# Reading a nanobody's interface with a DUF3168 protein

The target is a DUF3168 domain-containing protein, and the sequence used here may be just one domain of it.

Target sequence: MNYQAIRAAYEAPIATACAALSPAVPVFFDNLAASTLTSTSEYVLVNISFGLTTETALKTDFDYVRGSIVCRVHTPKGKGSTRNQTIINAITGAFQTLNATPRAAGAGVYARVGQISGPTFDAPVDLPHYIGRFSCGFTATVYP

Starting nanobody: EVQLVESGGGLVQAGGSLRLSCVASGISLENNYLAWYRQPPGNERDWVATILGDSIEYADSVKGRFTVSRDNAKNTLYLQMNSLEPEDTATYYCWDDLANIWGQGTLVTVSS

The predicted pose of the binder on its target:
């Protein structure tokens, strides 16, 4: 099972969409260290969790993998919700493009995402960041 | 299930020190966006500090007196509180961004 290839199929569209923003927005996957970030920074935290893997091996040997993606978009307090929602829209737009482009994920991965849950803006008050949160499930088929 | 449990609260005289702990289960605190909050009696929760990776920020009212640290091996977030004042009296909570959950809190009482 090539979980790295599956991760890349979902991580790359998110990173590309955020890099295309003006200014570009850094993305950190699976809580990687962010030692240069401050209260004035914009950034996205992304966690990918895997669920049940089912192999179908009649005449082809491919895997069917499900999971979930949680995105948390951080913008400085005082910039308002518009910038946060712009970043969210860039990511959800990339997911729409992913779903519309079969077998474009590369590395033998046919990747889709399900329906978006959120966004919600229910982080505690007075944080240095305004935080928008959304999630979706995913289904990936991996060809040998 | 994800849970956060605070401990280390108690009664202390003004000028004293306490160290609070927040132990997580079901989620790793390493490189997670975490916060300490406090709720004074009869008031709303106030932000105390945040930590993300090595980046730590403090509310102006506690800067220089409070220090946040994390022990990844014990999956524990700490709040070292020095030079305590009666206005620091509150129930202290930790909060986790990934799961959007709170601990149950630990009471700190600072007597004059």

Numbering runs sequentially along each chain, with no antibody scheme. The site spans a patch of the target's strands, including Y43, N47, R72, H74, H129, I131 and R133, and loops at roughly 28–39 and 122–128.

Every structure and binding effect here is computed, and none is measured. All mutations are in the nanobody. Each design is compared with the reference, the best design so far, which begins as the starting nanobody.

## CDR3 and the target's strands

Is the interaction likely to be reinforced by L98→Y? Yes, it is predicted to strengthen, and this becomes the reference. The CDR3 leucine rests against target N47 and R72. Tyrosine keeps both, reaches target N31 and hydrogen-bonds to N47, while its backbone bond shifts from target R133 to R72. A side chain with a polar tip plausibly suits these polar neighbors better.

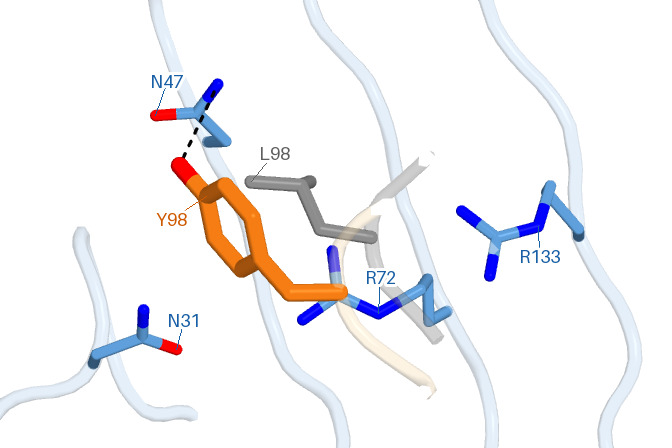
L98→Y beside target N31, N47, R72 and R133, with the old side chain gray, the new one orange and target residues blue. Dashes in these pictures mark polar contacts in a single prediction; the description keeps to bonds found in a majority of the models.

Assuming a design with N32→S and Y98→L were built, would it beat the reference? Probably not; it is expected to fall short. In CDR1, serine loses the asparagine's hydrogen bond to target N31. The restored leucine only grazes target N31, R72 and R133, with no bond to N47. Either loss could matter.

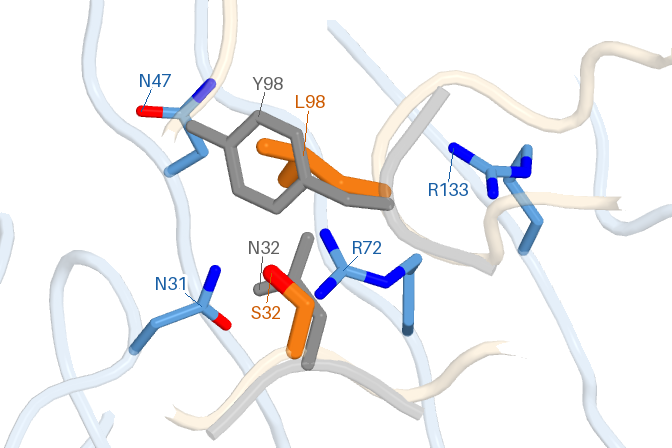
Y98→L and N32→S near target N31, N47, R72 and R133.

Do E57→D and D97→L weaken the interaction? Yes, severely in the prediction, which finds no reliable placement for the nanobody. In the reference, CDR2's E57 hydrogen-bonds to target S39, and CDR3's D97 forms a salt bridge with target R72 and a hydrogen bond to H74. Leucine can make neither of D97's bonds, and the shorter aspartate may miss S39. The two effects can't be separated.

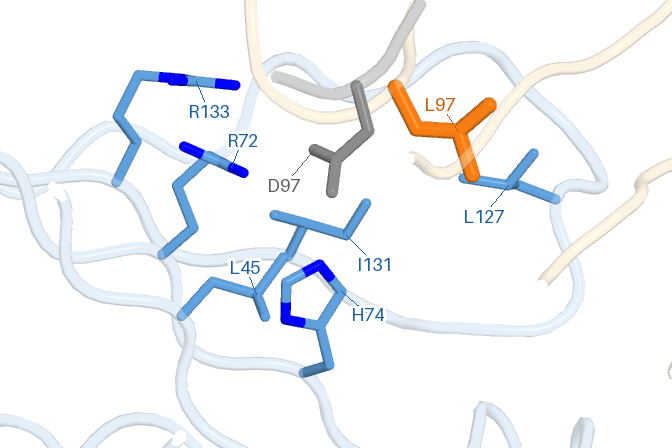
D97→L laid onto the earlier pose, near target R72, H74, I131 and R133.

## CDR1, CDR2 and their surroundings

Are G53→A and S55→R likely to reinforce binding? No, they are predicted to undermine it badly, leaving no dependable complex. In the reference's CDR2, G53 skims target A34 and S35, and S55 sits against target T38. Both replacements add bulk, so crowding of this target loop is one possibility.

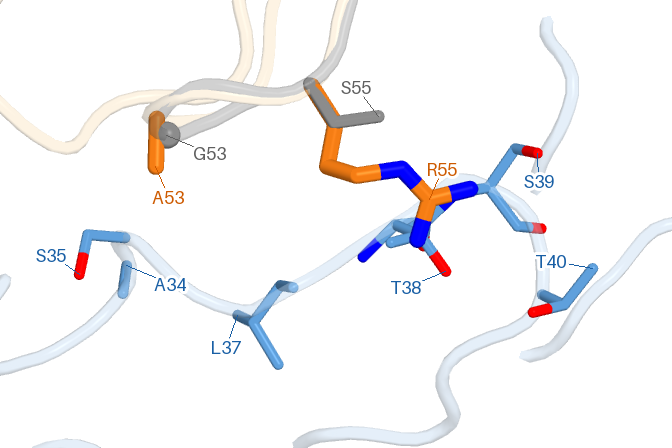
S55→R and G53→A laid onto the earlier pose, along target A34, S35, L37 and T38.

Would an N31→A design outdo the reference? Probably not; its modelled binding is weaker. This CDR1 asparagine lies against target A34, whereas alanine meets target L32. That small exchange doesn't explain the drop.

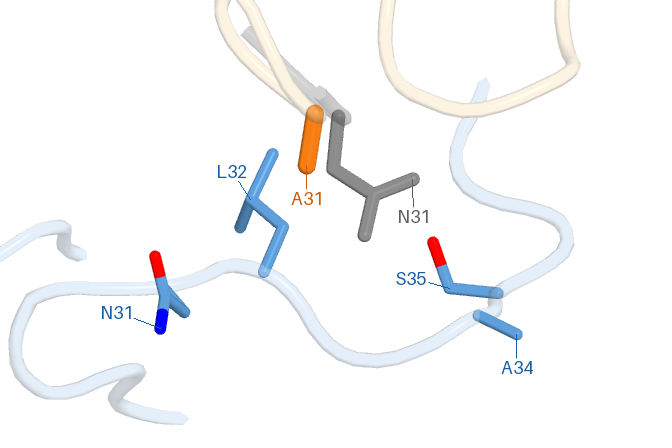
N31→A near target N31, L32, A34 and S35.

Do N32→T and D97→E weaken the interaction? No, it is predicted to be essentially unaffected, so the reference stays. Glutamate preserves the bonds to target R72 and H74 and adds contact with I131 and the backbone-mediated bond to R133. Threonine loses the bond to target N31, and binder Y98 lets go of target N47. Gains may offset losses, but an acid of either length appears workable at 97.

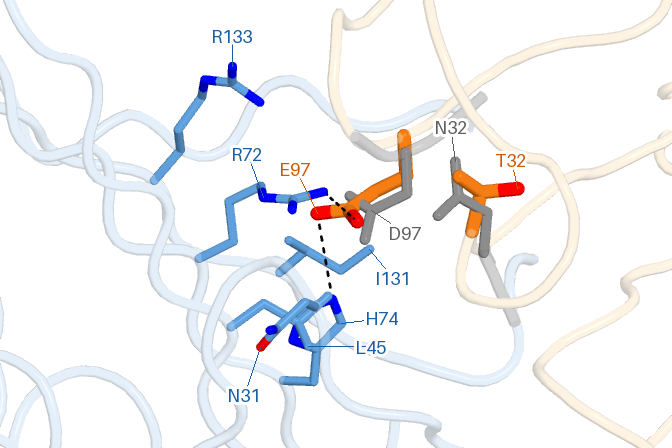
D97→E and N32→T near target N31, R72, H74, I131 and R133.

Is the interaction likely to be reinforced by E30→R and D54→E? Yes, the prediction improves, and both mutations enter the reference. In CDR1, E30 has no lasting target contact, and arginine just brushes target L32. In CDR2, D54's backbone bond with target S35 gives way to light contact with S35 and L37. These contacts don't account for the gain or show which mutation supplies it.

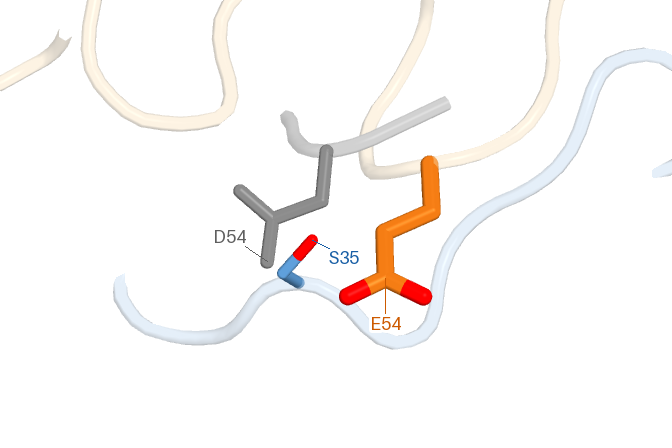
D54→E beside target S35.

## Around the target's 28–39 loop

If a Y98→E design were built, would it beat the reference? Probably not; they are computed to be about even, and tyrosine stays. Here the ring lies against target D30, N31 and L45, while glutamate only grazes target R72. Its negative charge near that arginine may make up for the lost packing.

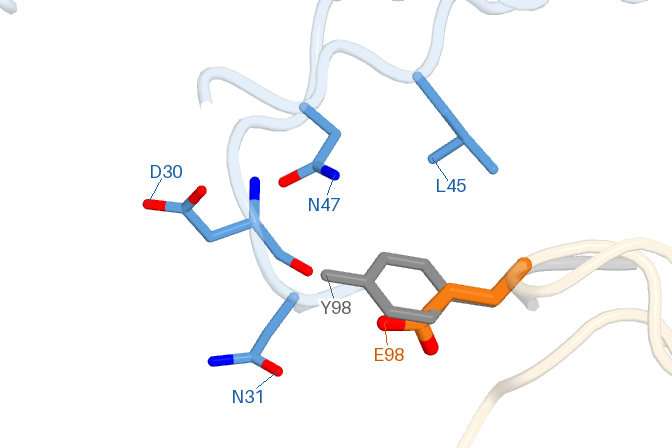
Y98→E near target D30, N31, L45 and N47.

Does N31→L weaken the interaction? Yes, predicted binding falls. Asparagine now nestles against target L32, A34 and S35, whereas leucine settles only on A33. Binder Y37, in the framework, also loses its hold on target P124 and V125. With alanine falling short too, this position may prefer a polar side chain.

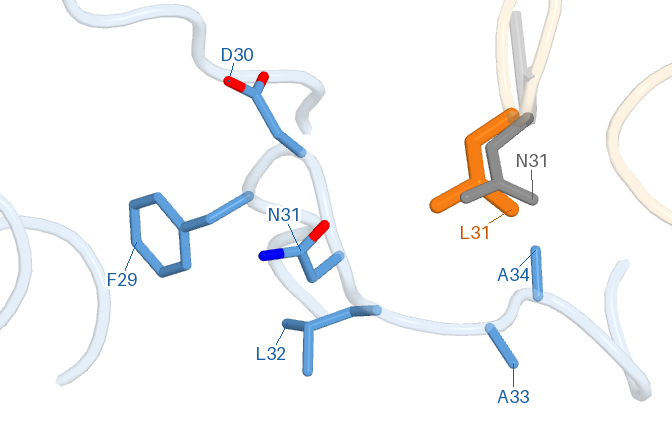
N31→L beside target residues F29 to A34, with the old binder laid onto the new pose.

Are L52→V and E54→D likely to reinforce the interaction? No, they are expected to undermine it. CDR2's leucine touches target L37, T38 and Y43, but valine keeps only L37. The restored aspartate leans on target S35, and binder D97 loses a backbone bond to target R72. Neither mutation can be blamed alone.

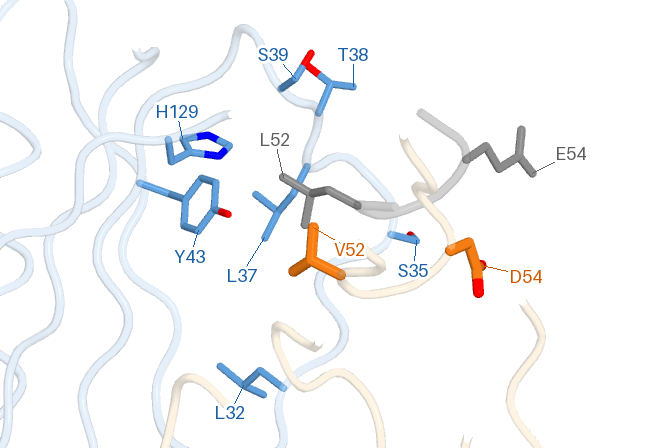
L52→V and E54→D near target S35, L37, T38 and Y43.

Would a design combining L52→V and Y98→E beat the reference? Most likely yes, by the prediction, and it becomes the new reference. Valine gives up target T38 but holds L37 and Y43. Glutamate leaves the tyrosine's partners to lie along target N47, V70 and R72, its backbone bonding to R133. Binder N32 also gains a hydrogen bond to target R72. Since Y98→E alone is neutral, the smaller residue at 52 may let the nanobody settle differently, though valine is never tested by itself.

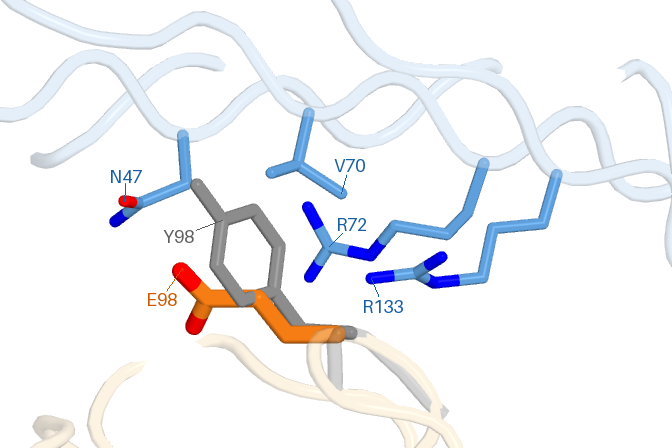
Y98→E beside target N47, V70, R72 and R133, with the old binder laid onto the new pose.

## CDR1 and the patch around target H74 and L127

Do N32→R and Y33→R weaken the interaction? Yes, drastically in the model, which yields no trustworthy arrangement. In the reference, N32 bonds to target R72, while Y33 fits among target Y43, H74, L127, H129 and I131 and hydrogen-bonds to H129. Arginines may both disrupt that fit and be repelled by R72.

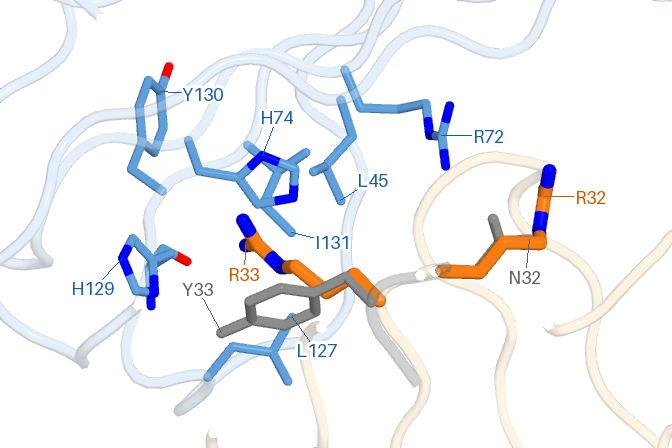
Y33→R and N32→R laid onto the earlier pose, near target R72, H74, L127, H129 and I131.

Is binding likely to be reinforced by Y33→E and G53→W? No, it is predicted to suffer greatly. Glutamate hydrogen-bonds to target Y43 and H129 but loses the ring's broad packing. Tryptophan spreads over target A34, L37, Y43 and L45, where glycine only skimmed A34. Those added contacts don't rescue the pair, and could themselves be crowding.

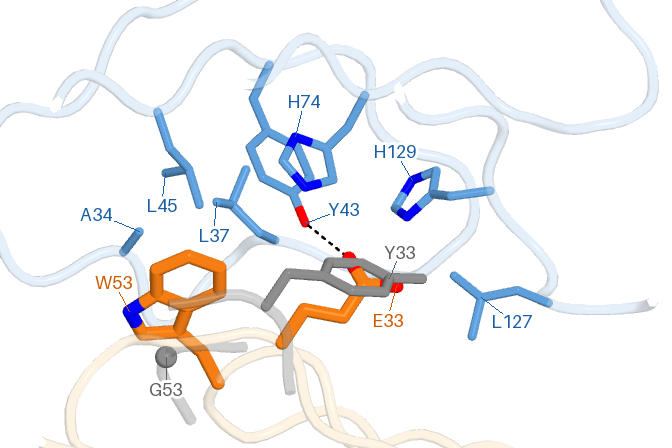
Y33→E and G53→W among target A34, L37, Y43, L45, H74 and H129.

Would Y33→Q on its own beat the reference? Probably not; it is expected to fall far short. Glutamine offers a hydrogen bond to target H74 in place of all the tyrosine's contacts, and binder W95 slips off target A123 and I131. This single mutation suggests that the aromatic ring matters, which fits the arginine and glutamate results.

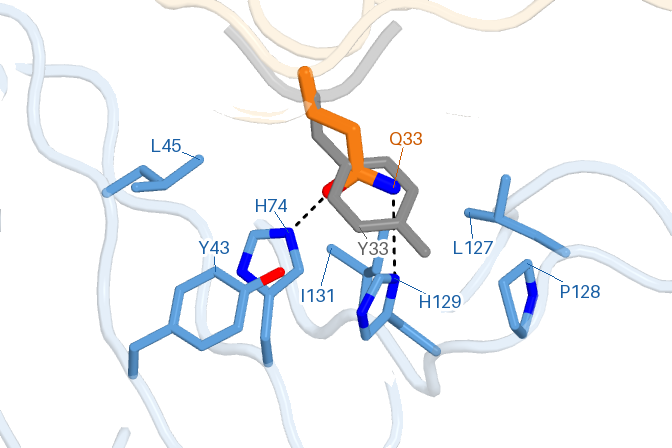
Y33→Q near target Y43, H74, L127, H129 and I131.

Does A35→I weaken the interaction? Yes, sharply according to the prediction, with no convincing docked structure. This alanine at the end of CDR1 lightly touches target L127, which also meets binder Y33, Y37 and W95. A branched side chain probably overfills that space.

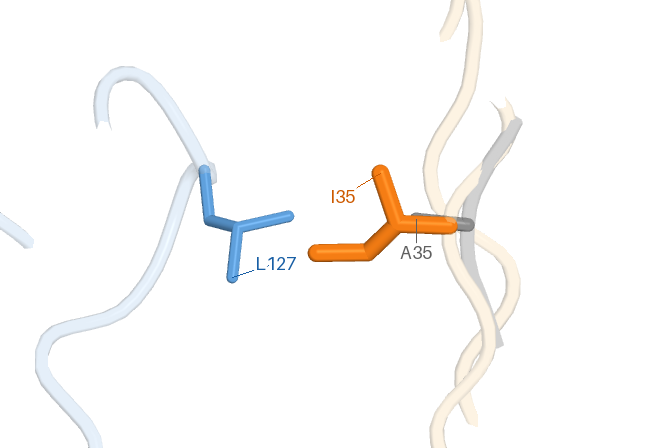
A35→I laid onto the earlier pose, beside target L127.

## CDR2 and the neighboring loops

Are V52→P and A99→V likely to reinforce the interaction? No, the model predicts a large loss and cannot place the binder with confidence. In the reference, V52 contacts target L37 and Y43, and CDR3's A99 grazes target R133. Proline may distort CDR2, or valine may crowd R133.

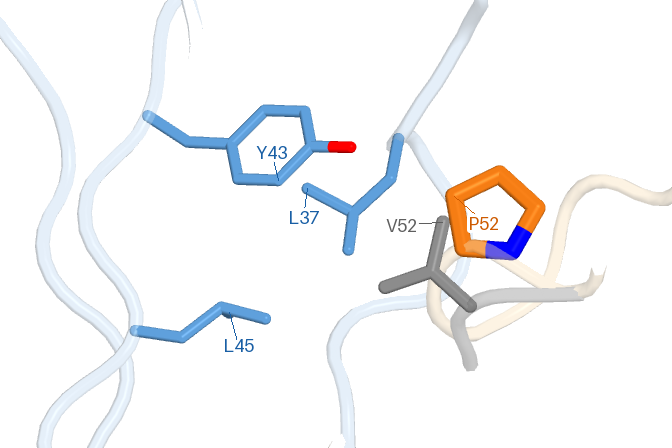
V52→P laid onto the earlier pose, near target L37, Y43 and L45.

Assuming an I56→P design were built, would it beat the reference? Most likely yes; predicted binding improves, and it takes over as the reference. Neither residue at this CDR2 position has steady target contact. Elsewhere, binder N31 gains hydrogen bonds to target N47 and the backbones of F28 and V46, while binder V52 leaves target L37 and E57 loses a bond to target S39. Proline's rigidity may reshape CDR2 and shift the fit indirectly.

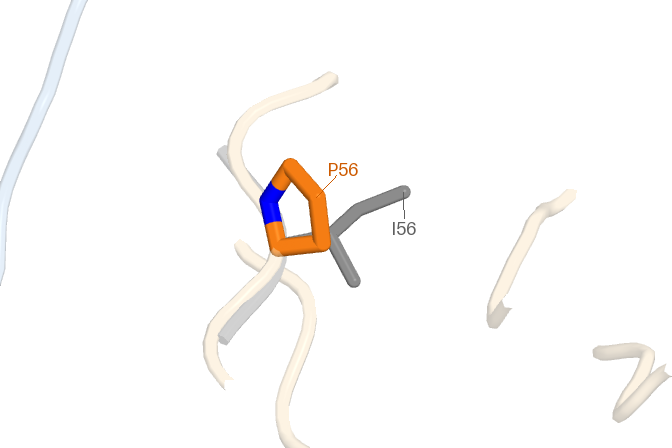
I56→P, with no target residue close enough to draw.

Do N31→V and G53→V weaken the interaction? Yes, computed binding drops. Valine at 31 cannot make the asparagine's side-chain hydrogen bonds and only brushes target F29, D30, L32, L45 and N47. Valine at 53 trades a faint touch on target L32 for equally faint ones on A34 and L37. The lost bonds are a plausible cause, though either mutation may contribute.

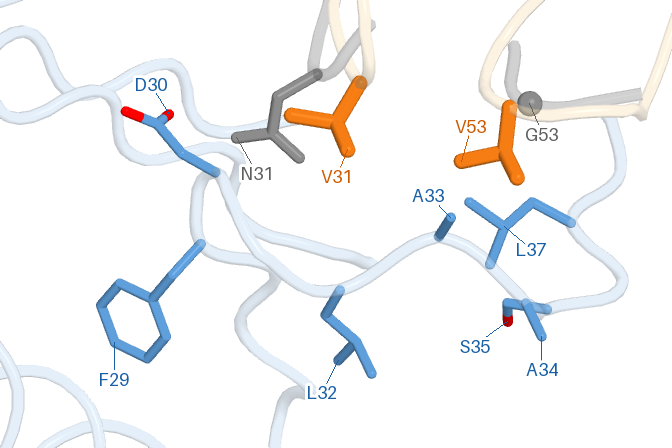
N31→V and G53→V near target F29, D30, L32, A34 and L37.

## What this target wants

The best design carries E30→R, L52→V, D54→E, I56→P and L98→E. Its modelled interface is confident, and it is predicted to bind far better than the starting nanobody.

Final nanobody: EVQLVESGGGLVQAGGSLRLSCVASGISLRNNYLAWYRQPPGNERDWVATIVGESPEYADSVKGRFTVSRDNAKNTLYLQMNSLEPEDTATYYCWDDEANIWGQGTLVTVSS

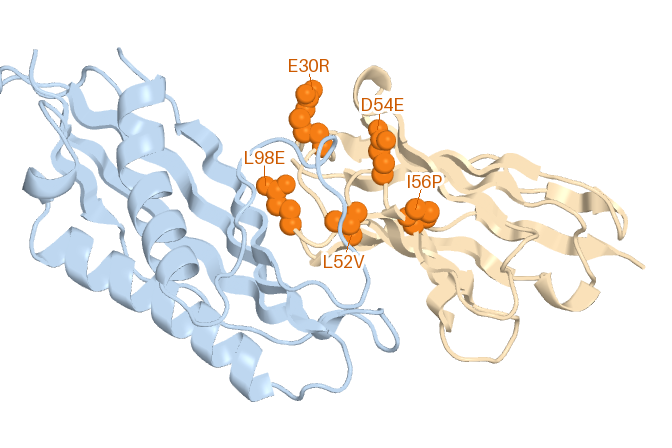
The final complex, with the target pale blue, the binder pale orange and side chains that differ from the start as orange spheres.

The predictions favor an aromatic surface around the target's 122–128 loop. Binder Y33 has the clearest support, with a small alanine beside it at 35. Binder Y37, W47, W95 and W102 also cover this loop, though they are never varied.

Facing target N47, R72 and H74, the models favor polar side chains: asparagines at binder 31 and 32, an acid at 97, and tyrosine or glutamate at 98, with glutamate paired with V52 in the best design. Proline at 56 is favored without touching the target, and R30 and E54 are supported as a pair.

The predictions argue against losing the ring at binder 33, enlarging 35 or putting a nonpolar residue at 31. On the weaker evidence of paired mutations, they also discourage removing the charge at 97, adding bulk at 53 or 55, and placing proline at 52.